# Mutations in a minibinder for a BolA/IbaG family protein

A helical tyrosine, with polar and charged side chains on one side of the site and aliphatic ones on the other, distinguishes this surface of the BolA/IbaG family iron-sulfur metabolism protein from Buchnera aphidicola. The binder is a 94-residue miniprotein. All structures are predicted, and every binding outcome is computed from them rather than measured.

Target: MKKIIKSLLLKAIPLKKVYIKGDDYHLIIIAIGKIFINKNERERQQKIYSPLKTLILSNKIHALTIETYSPKEWEEYEKKNKI

Starting binder: RYRLTIVLEPRRRRGGEETRSPFYLIVTLSRPSRDVQEEAALWAEDFAPAMGLDVDEMARRARGNVVTLSGSYGDDEDDDLRVSVIAELEPVPN

Backbone model:
Amino acid sequence: MKKIIKSLLLKAIPLKKVYIKGDDYHLIIIAIGKIFINKNERERQQKIYSPLKTLILSNKIHALTIETYSPKEWEEYEKKNKI
Amino acid sequence: RYRLTIVLEPRRRRGGEETRSPFYLIVTLSRPSRDVQEEAALWAEDFAPAMGLDVDEMARRARGNVVTLSGSYGDDEDDDLRVSVIAELEPVPN
Repeated sequence: MKKIIKSLLLKAIPLKKVYIKGDDYHLIIIAIGKIFINKNERERQQKIYSPLKTLILSNKIHALTIETYSPKEWEEYEKKNKI
Repeated sequence: RYRLTIVLEPRRRRGGEETRSPFYLIVTLSRPSRDVQEEAALWAEDFAPAMGLDVDEMARRARGNVVTLSGSYGDDEDDDLRVSVIAELEPVPN
């Protein structure tokens, strides 16, 4: 399931990187890309969940959390977490 | 901070009703600027069309911190969708 979701997102959206965490019940998607620059949270979330419509409607995904980062935001996040 | 929980209850035309569980999108937002019902409505109005609800046919209800949109999905008259957005203030951690 995680590989299918990753492939679907990378085909649908120009993302630099996608990480998928969590388990079969609750998936956590971490998406990094320039597409999020100057986008509010509602816009960012929609860009990720829209391509997943079929999986959502067919009950293949039960619960979802989406974290989005611009490349600059991700760089800052990594610096804080590598200490 | 707010937690928004977007709940989608899709119905398949033919299928096991006992195994249908809702889908949840869990979102954490920083400080809300306004009414929580208005924020919940914005999220519901973005999410429901993305899942195929016809925005011109959606019925809207608001009760407290919950906004619900109901409507048909696609061209199949047996397909119903309900989207609810629940907005909750999260307690500040100590």

The binder's second strand pairs with the target backbone at H62 and L64, while its first helix lies against the target helix bearing Y49. Mutations always refer to the binder. Each candidate is built on and compared with the template, the best design so far.

## Candidate 1: L8E+R12N+F47M

Binder L8 grazes target I56 and L57, R12 has no steady partner, and F47 packs against target Y49 and hydrogen-bonds to it through the backbone. These mutations are predicted to destabilize the complex greatly. No reliable pose emerges, so the cause cannot be located.

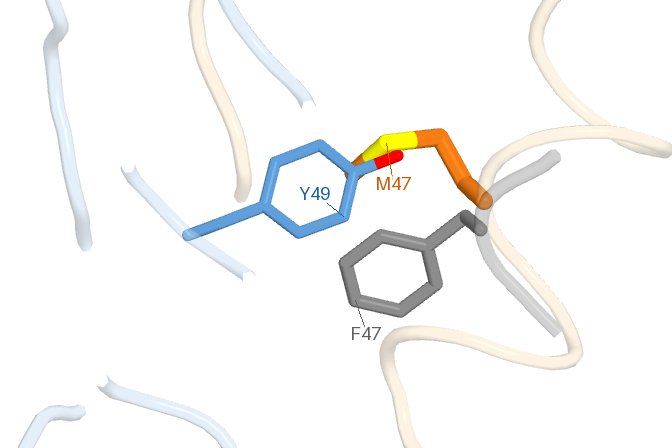
F47M beside target Y49, with the old side chain gray, the new one orange and target residues blue. Each close-up shows one of several predicted models, with close polar atoms joined by dashes; the discussion ignores those that don't recur across predictions.

## Candidate 2: F23Y+D46E+M51L

Binder F23 sits among target I56, I61, H62 and L64, D46 forms a salt bridge with target R42, and M51 contacts target K53 and I56. Severe destabilization is predicted, with no dependable pose. Individually conservative substitutions may be poorly tolerated when three interface positions change together.

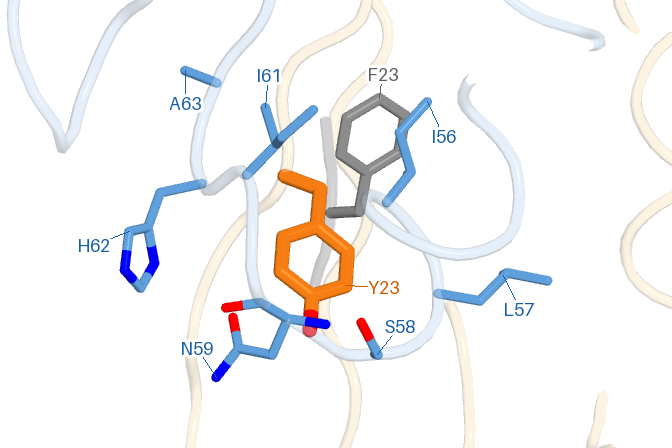
F23Y with target I56, I61, H62 and neighbors.

## Candidate 3: F23L

Only the phenylalanine nestled among target I56, I61, H62 and L64 changes. The mutation is predicted to destabilize the complex. Leucine keeps three partners but misses L64, suggesting that it underfills the hollow.

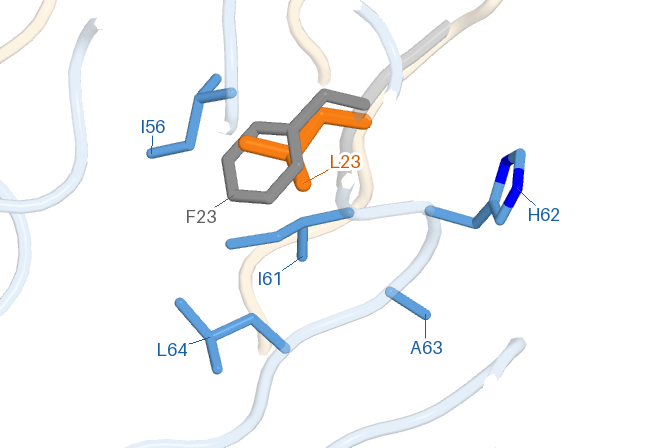
F23L with target I56, I61, H62 and L64.

## Candidate 4: F23V+Y24L+L25Q

Next to binder F23, Y24 pairs with the backbone of target H62 and L64, and L25 packs against target Y49, L64 and I66. The modelled complex is strongly destabilized. V23 reaches only I56, L24 loses the H62 pairing, and Q25 trades its packing for a hydrogen bond to target Q45. That bond probably cannot replace so much nonpolar contact.

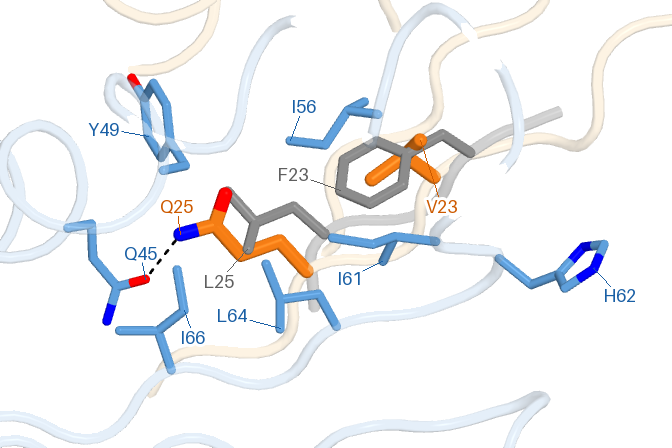
F23V and L25Q with target Q45, Y49, I56, L64 and neighbors.

## Candidate 5: S21M+L42D+D46N

Binder S21 brushes target N59 and H62, while L42 and D46 both contact target R42, the latter through a salt bridge. Predicted stability is essentially unchanged. D42 takes over the salt bridge, N46 hydrogen-bonds to R42, and M21 engages N59 and H62. The negative charge can apparently move one helical turn, but the template is retained.

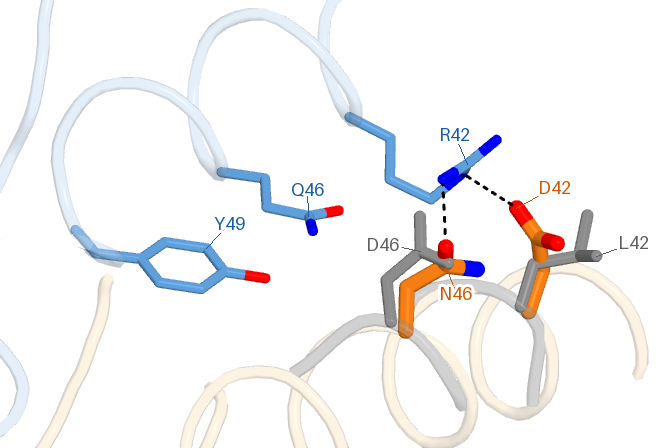
D46N and L42D with target R42, Q46 and Y49.

## Candidate 6: L81Y

Binder L81, on the fifth strand, only skims target L57. The mutation is predicted to leave stability about the same and is not kept. Tyrosine does pack on L57, but binder R34 now lies near target R42, and the like charges may offset any gain.

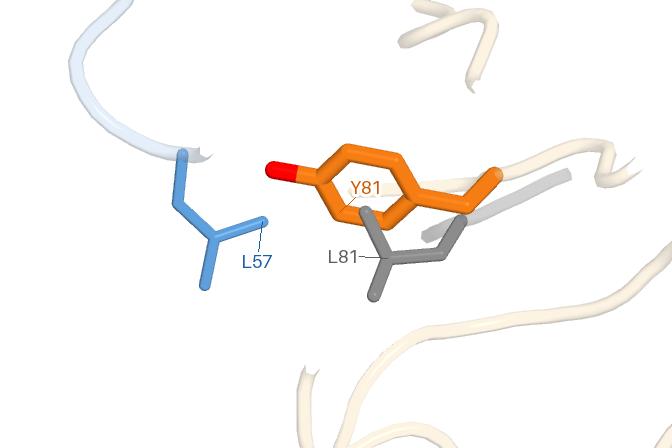
L81Y beside target L57.

## Candidate 7: S21V+T28A+A50T

Binder S21 lightly touches target N59 and H62, T28 has no steady partner, and A50 rests on target Y49. The combination is predicted to stabilize the complex and becomes the template. T50 hydrogen-bonds to target Q46 and packs on Y49 and S50, the V21 backbone bonds to N59, and A28 remains free. Threonine's hydroxyl and methyl plausibly suit this partly polar helix face, although no mutation is isolated.

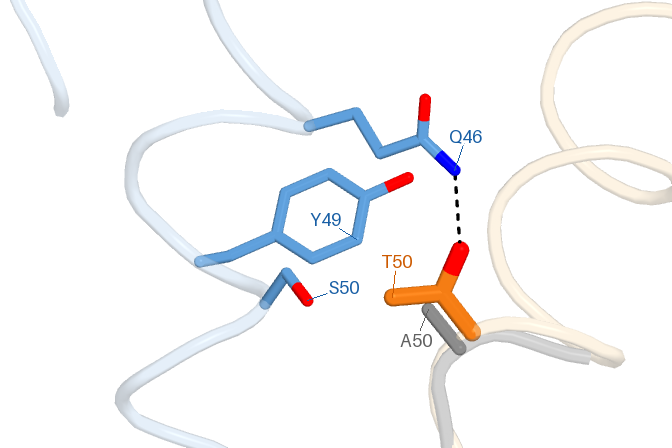
A50T with target Q46, Y49 and S50.

## Candidate 8: L29E

Binder L29, on the second strand, packs against target E41. A large destabilization is predicted. Glutamate hardly touches E41, and binder D46 loses its packing on target R42. Charge repulsion and lost nonpolar contact are both likely contributors.

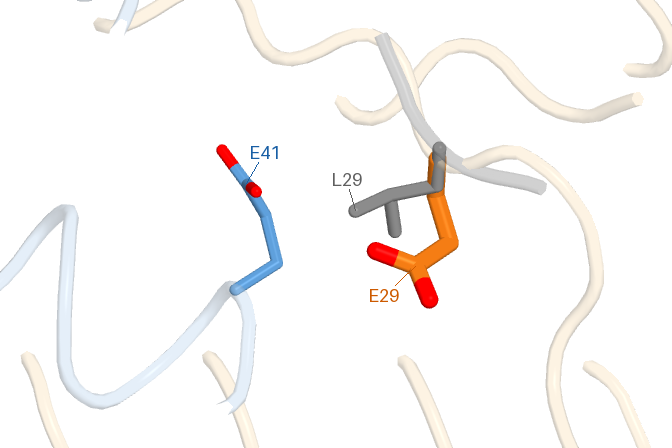
L29E beside target E41.

## Candidate 9: Y24E+L29E+S72V

Binder Y24 pairs with the target strand and covers A63, L29 meets target E41, and S72 has no steady contact. Together the mutations are predicted to destabilize the complex. E24 preserves the tyrosine's contacts, V72 gains none, and E29 leaves the interface. L29E is the likely liability, though the contacts do not explain why it costs more alone.

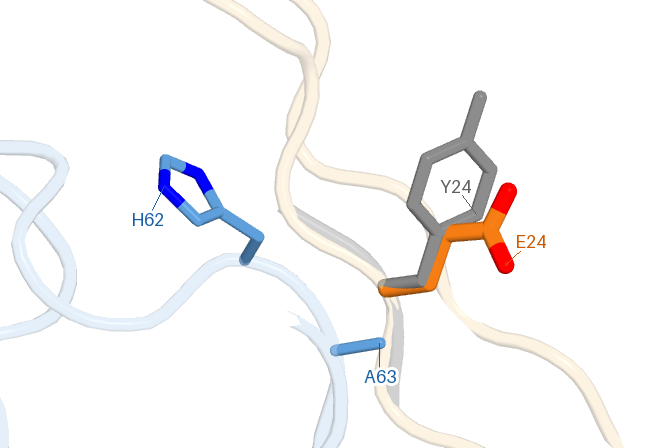
Y24E with target H62 and A63.

## Candidate 10: P22T

Binder P22 makes glancing contact with target H62. The computed effect is destabilizing. The backbones of T22 and binder R20 bond to target N59, while V21 loses its own bond there and packs on target L57. This rearrangement offers no clear explanation for the decline.

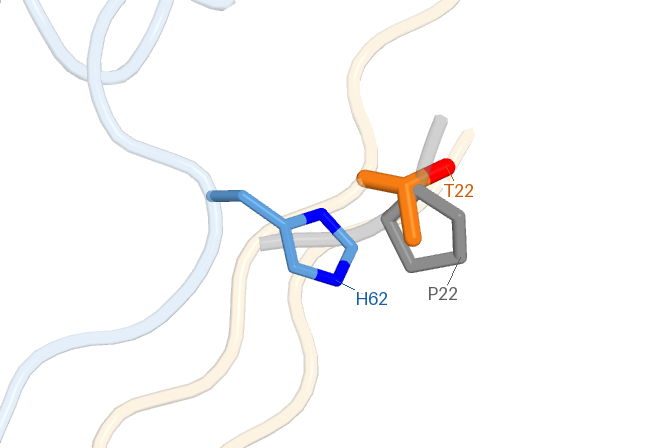
P22T beside target H62.

## Candidate 11: R20T+D46Q+F47M

Binder R20 leans on target N59, D46 pairs with the charge of target R42, and F47 packs on target Y49. This set is predicted to destabilize the complex. T20 loses contact, M47 stays on Y49, and Q46 hydrogen-bonds to Y49 and the R42 backbone. Unlike in candidate 5, no acid replaces the salt bridge, which may contribute.

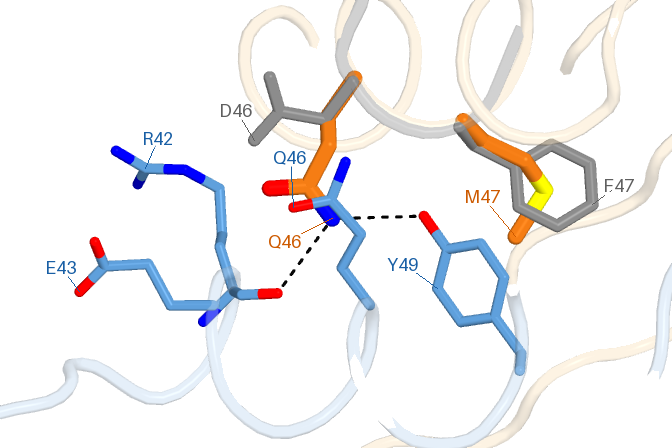
D46Q and F47M with target R42, E43, Q46 and Y49.

## Candidate 12: V27Y

Binder V27 packs against target Q45. Tyrosine here destabilizes the predicted complex. It keeps Q45 and adds a hydrogen bond to target E41, but binder V21 loses its bond to target N59 and Y73 leaves target L57. Accommodating the ring may disturb the far end of the interface.

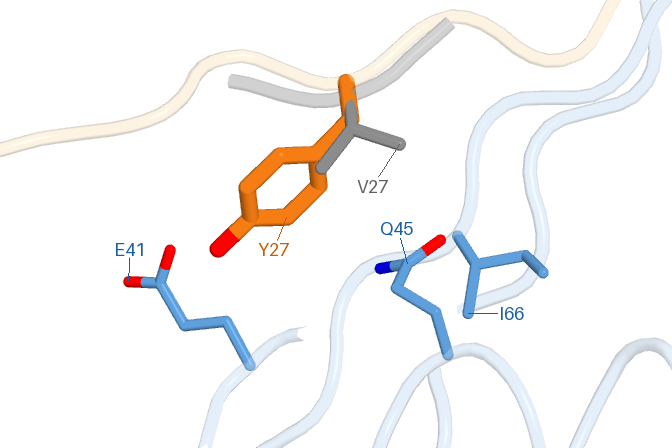
V27Y with target E41, Q45 and I66.

## Candidate 13: P22Q+Y24N+T50Y

Binder P22 grazes target H62, Y24 pairs with the target strand, and T50 engages target Q46, Y49 and S50. Predicted stability falls sharply, and no trustworthy pose remains. Tyrosine may be too bulky between the helices, but the strand mutations could equally be responsible.

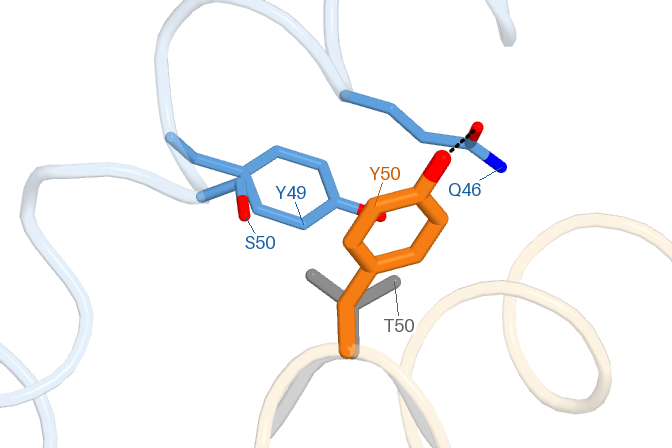
T50Y with target Q46, Y49 and S50.

## Candidate 14: L25S+I26R+L42I

Binder L25 contacts target Y49, L64 and I66, I26 pairs with the L64 backbone, and L42 packs on target R42. The trio is predicted to destabilize the complex greatly. I42 holds its contact, but S25 and R26 merely brush target Q45 and T65, respectively. Losing nonpolar packing and strand pairing together probably explains the drop.

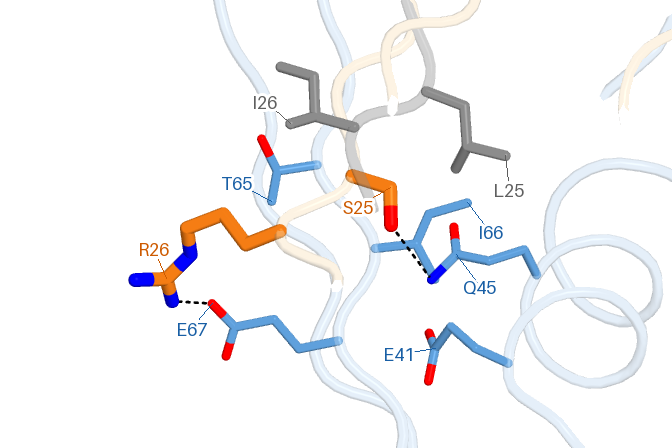
L25S and I26R near target Q45, T65 and I66, with the old binder superposed on the new pose.

## Candidate 15: F23L

Binder F23, contacting target I56, I61, H62 and L64, is mutated in the template carrying S21V+T28A+A50T. Strong destabilization is predicted. Leucine again misses L64, supporting a need for the larger ring, although the contacts leave the heavier penalty unexplained.

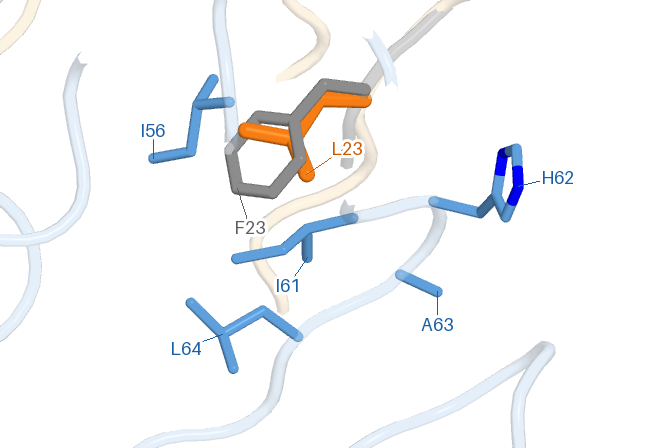
F23L among target I56, I61, H62, A63 and L64.

## Candidate 16: R20Y+F23L+L25M

Binder R20 touches target N59, while F23 and L25 cover the nonpolar surface around target L64. The modelled complex is severely destabilized. Y20 has no steady partner, L23 retains only target I56, and M25 only target Y49. Hydrophobicity without matching shape appears insufficient here.

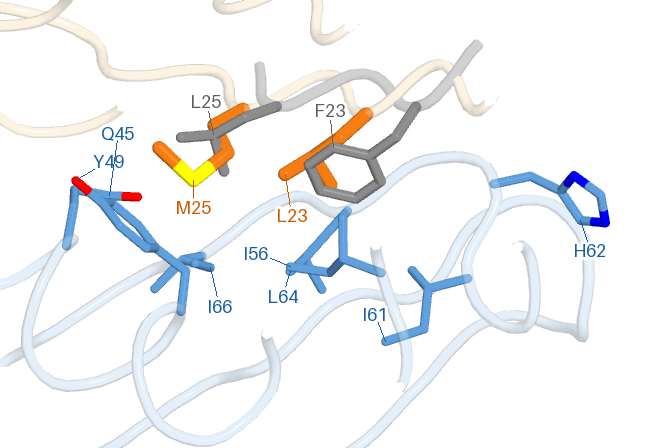
F23L and L25M with target Y49, I56, L64, I66 and neighbors.

## Candidate 17: P10Q

Binder P10, on the first strand, makes no steady target contact. The mutation is predicted to stabilize the complex and is carried forward. Glutamine packs on target L57 and hydrogen-bonds to its backbone, while binder M51 replaces Y73 against L57. The long amide side chain likely reaches a backbone group at the helix end that proline cannot.

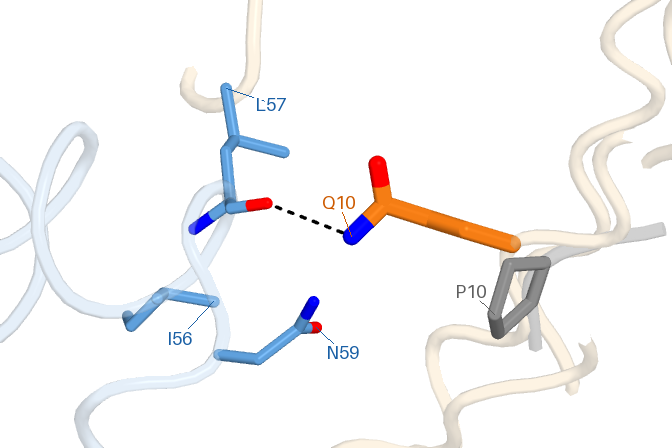
P10Q with target I56, L57 and N59.

## Candidate 18: P22T

Binder P22, still grazing target H62, is mutated in the template carrying Q10. No appreciable change in stability is predicted, and proline stays. T22 skims target N59, I61 and H62. Binder R20 gains a bond to N59 while Q10 loses its bond to target L57, so gains and losses may cancel.

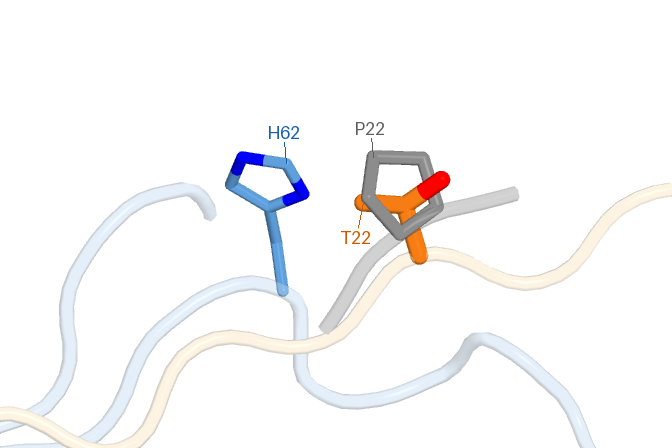
P22T next to target H62.

## Best design and the target's preferences

Candidate 17, carrying P10Q+S21V+T28A+A50T, is the best overall. Its complex is predicted to be far more stable than the starting one, with a confidently modelled interface.

Final binder: RYRLTIVLEQRRRRGGEETRVPFYLIVALSRPSRDVQEEAALWAEDFAPTMGLDVDEMARRARGNVVTLSGSYGDDEDDDLRVSVIAELEPVPN

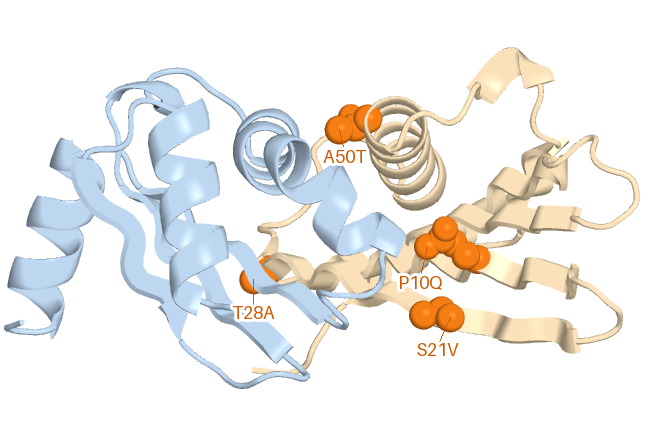
The final complex, with the target pale blue, the binder pale orange and the mutated side chains as orange spheres.

The predictions favor a binder strand that pairs with target H62 and L64 through positions 24 and 26. Phenylalanine at 23 best fills the hollow formed by target I56, I61, H62 and L64. Leucine at 25 spans target Y49, L64 and I66, though it is never mutated alone. Further along, compact V27 and uncharged L29 suit target Q45 and E41.

On the binder helix, the models favor an acid at 42 or 46 facing target R42 and, more tentatively, a small polar threonine at 50. W43, F47 and M51 supply packing, although their individual contributions are untested. Glutamine at 10, reaching target L57, gives the only isolated gain.

The predictions disfavor shrinking F23, making position 25 polar, placing tyrosine at 27, and setting an acid at 29 opposite target E41. Added hydrogen bonds do not reliably help when existing packing is lost.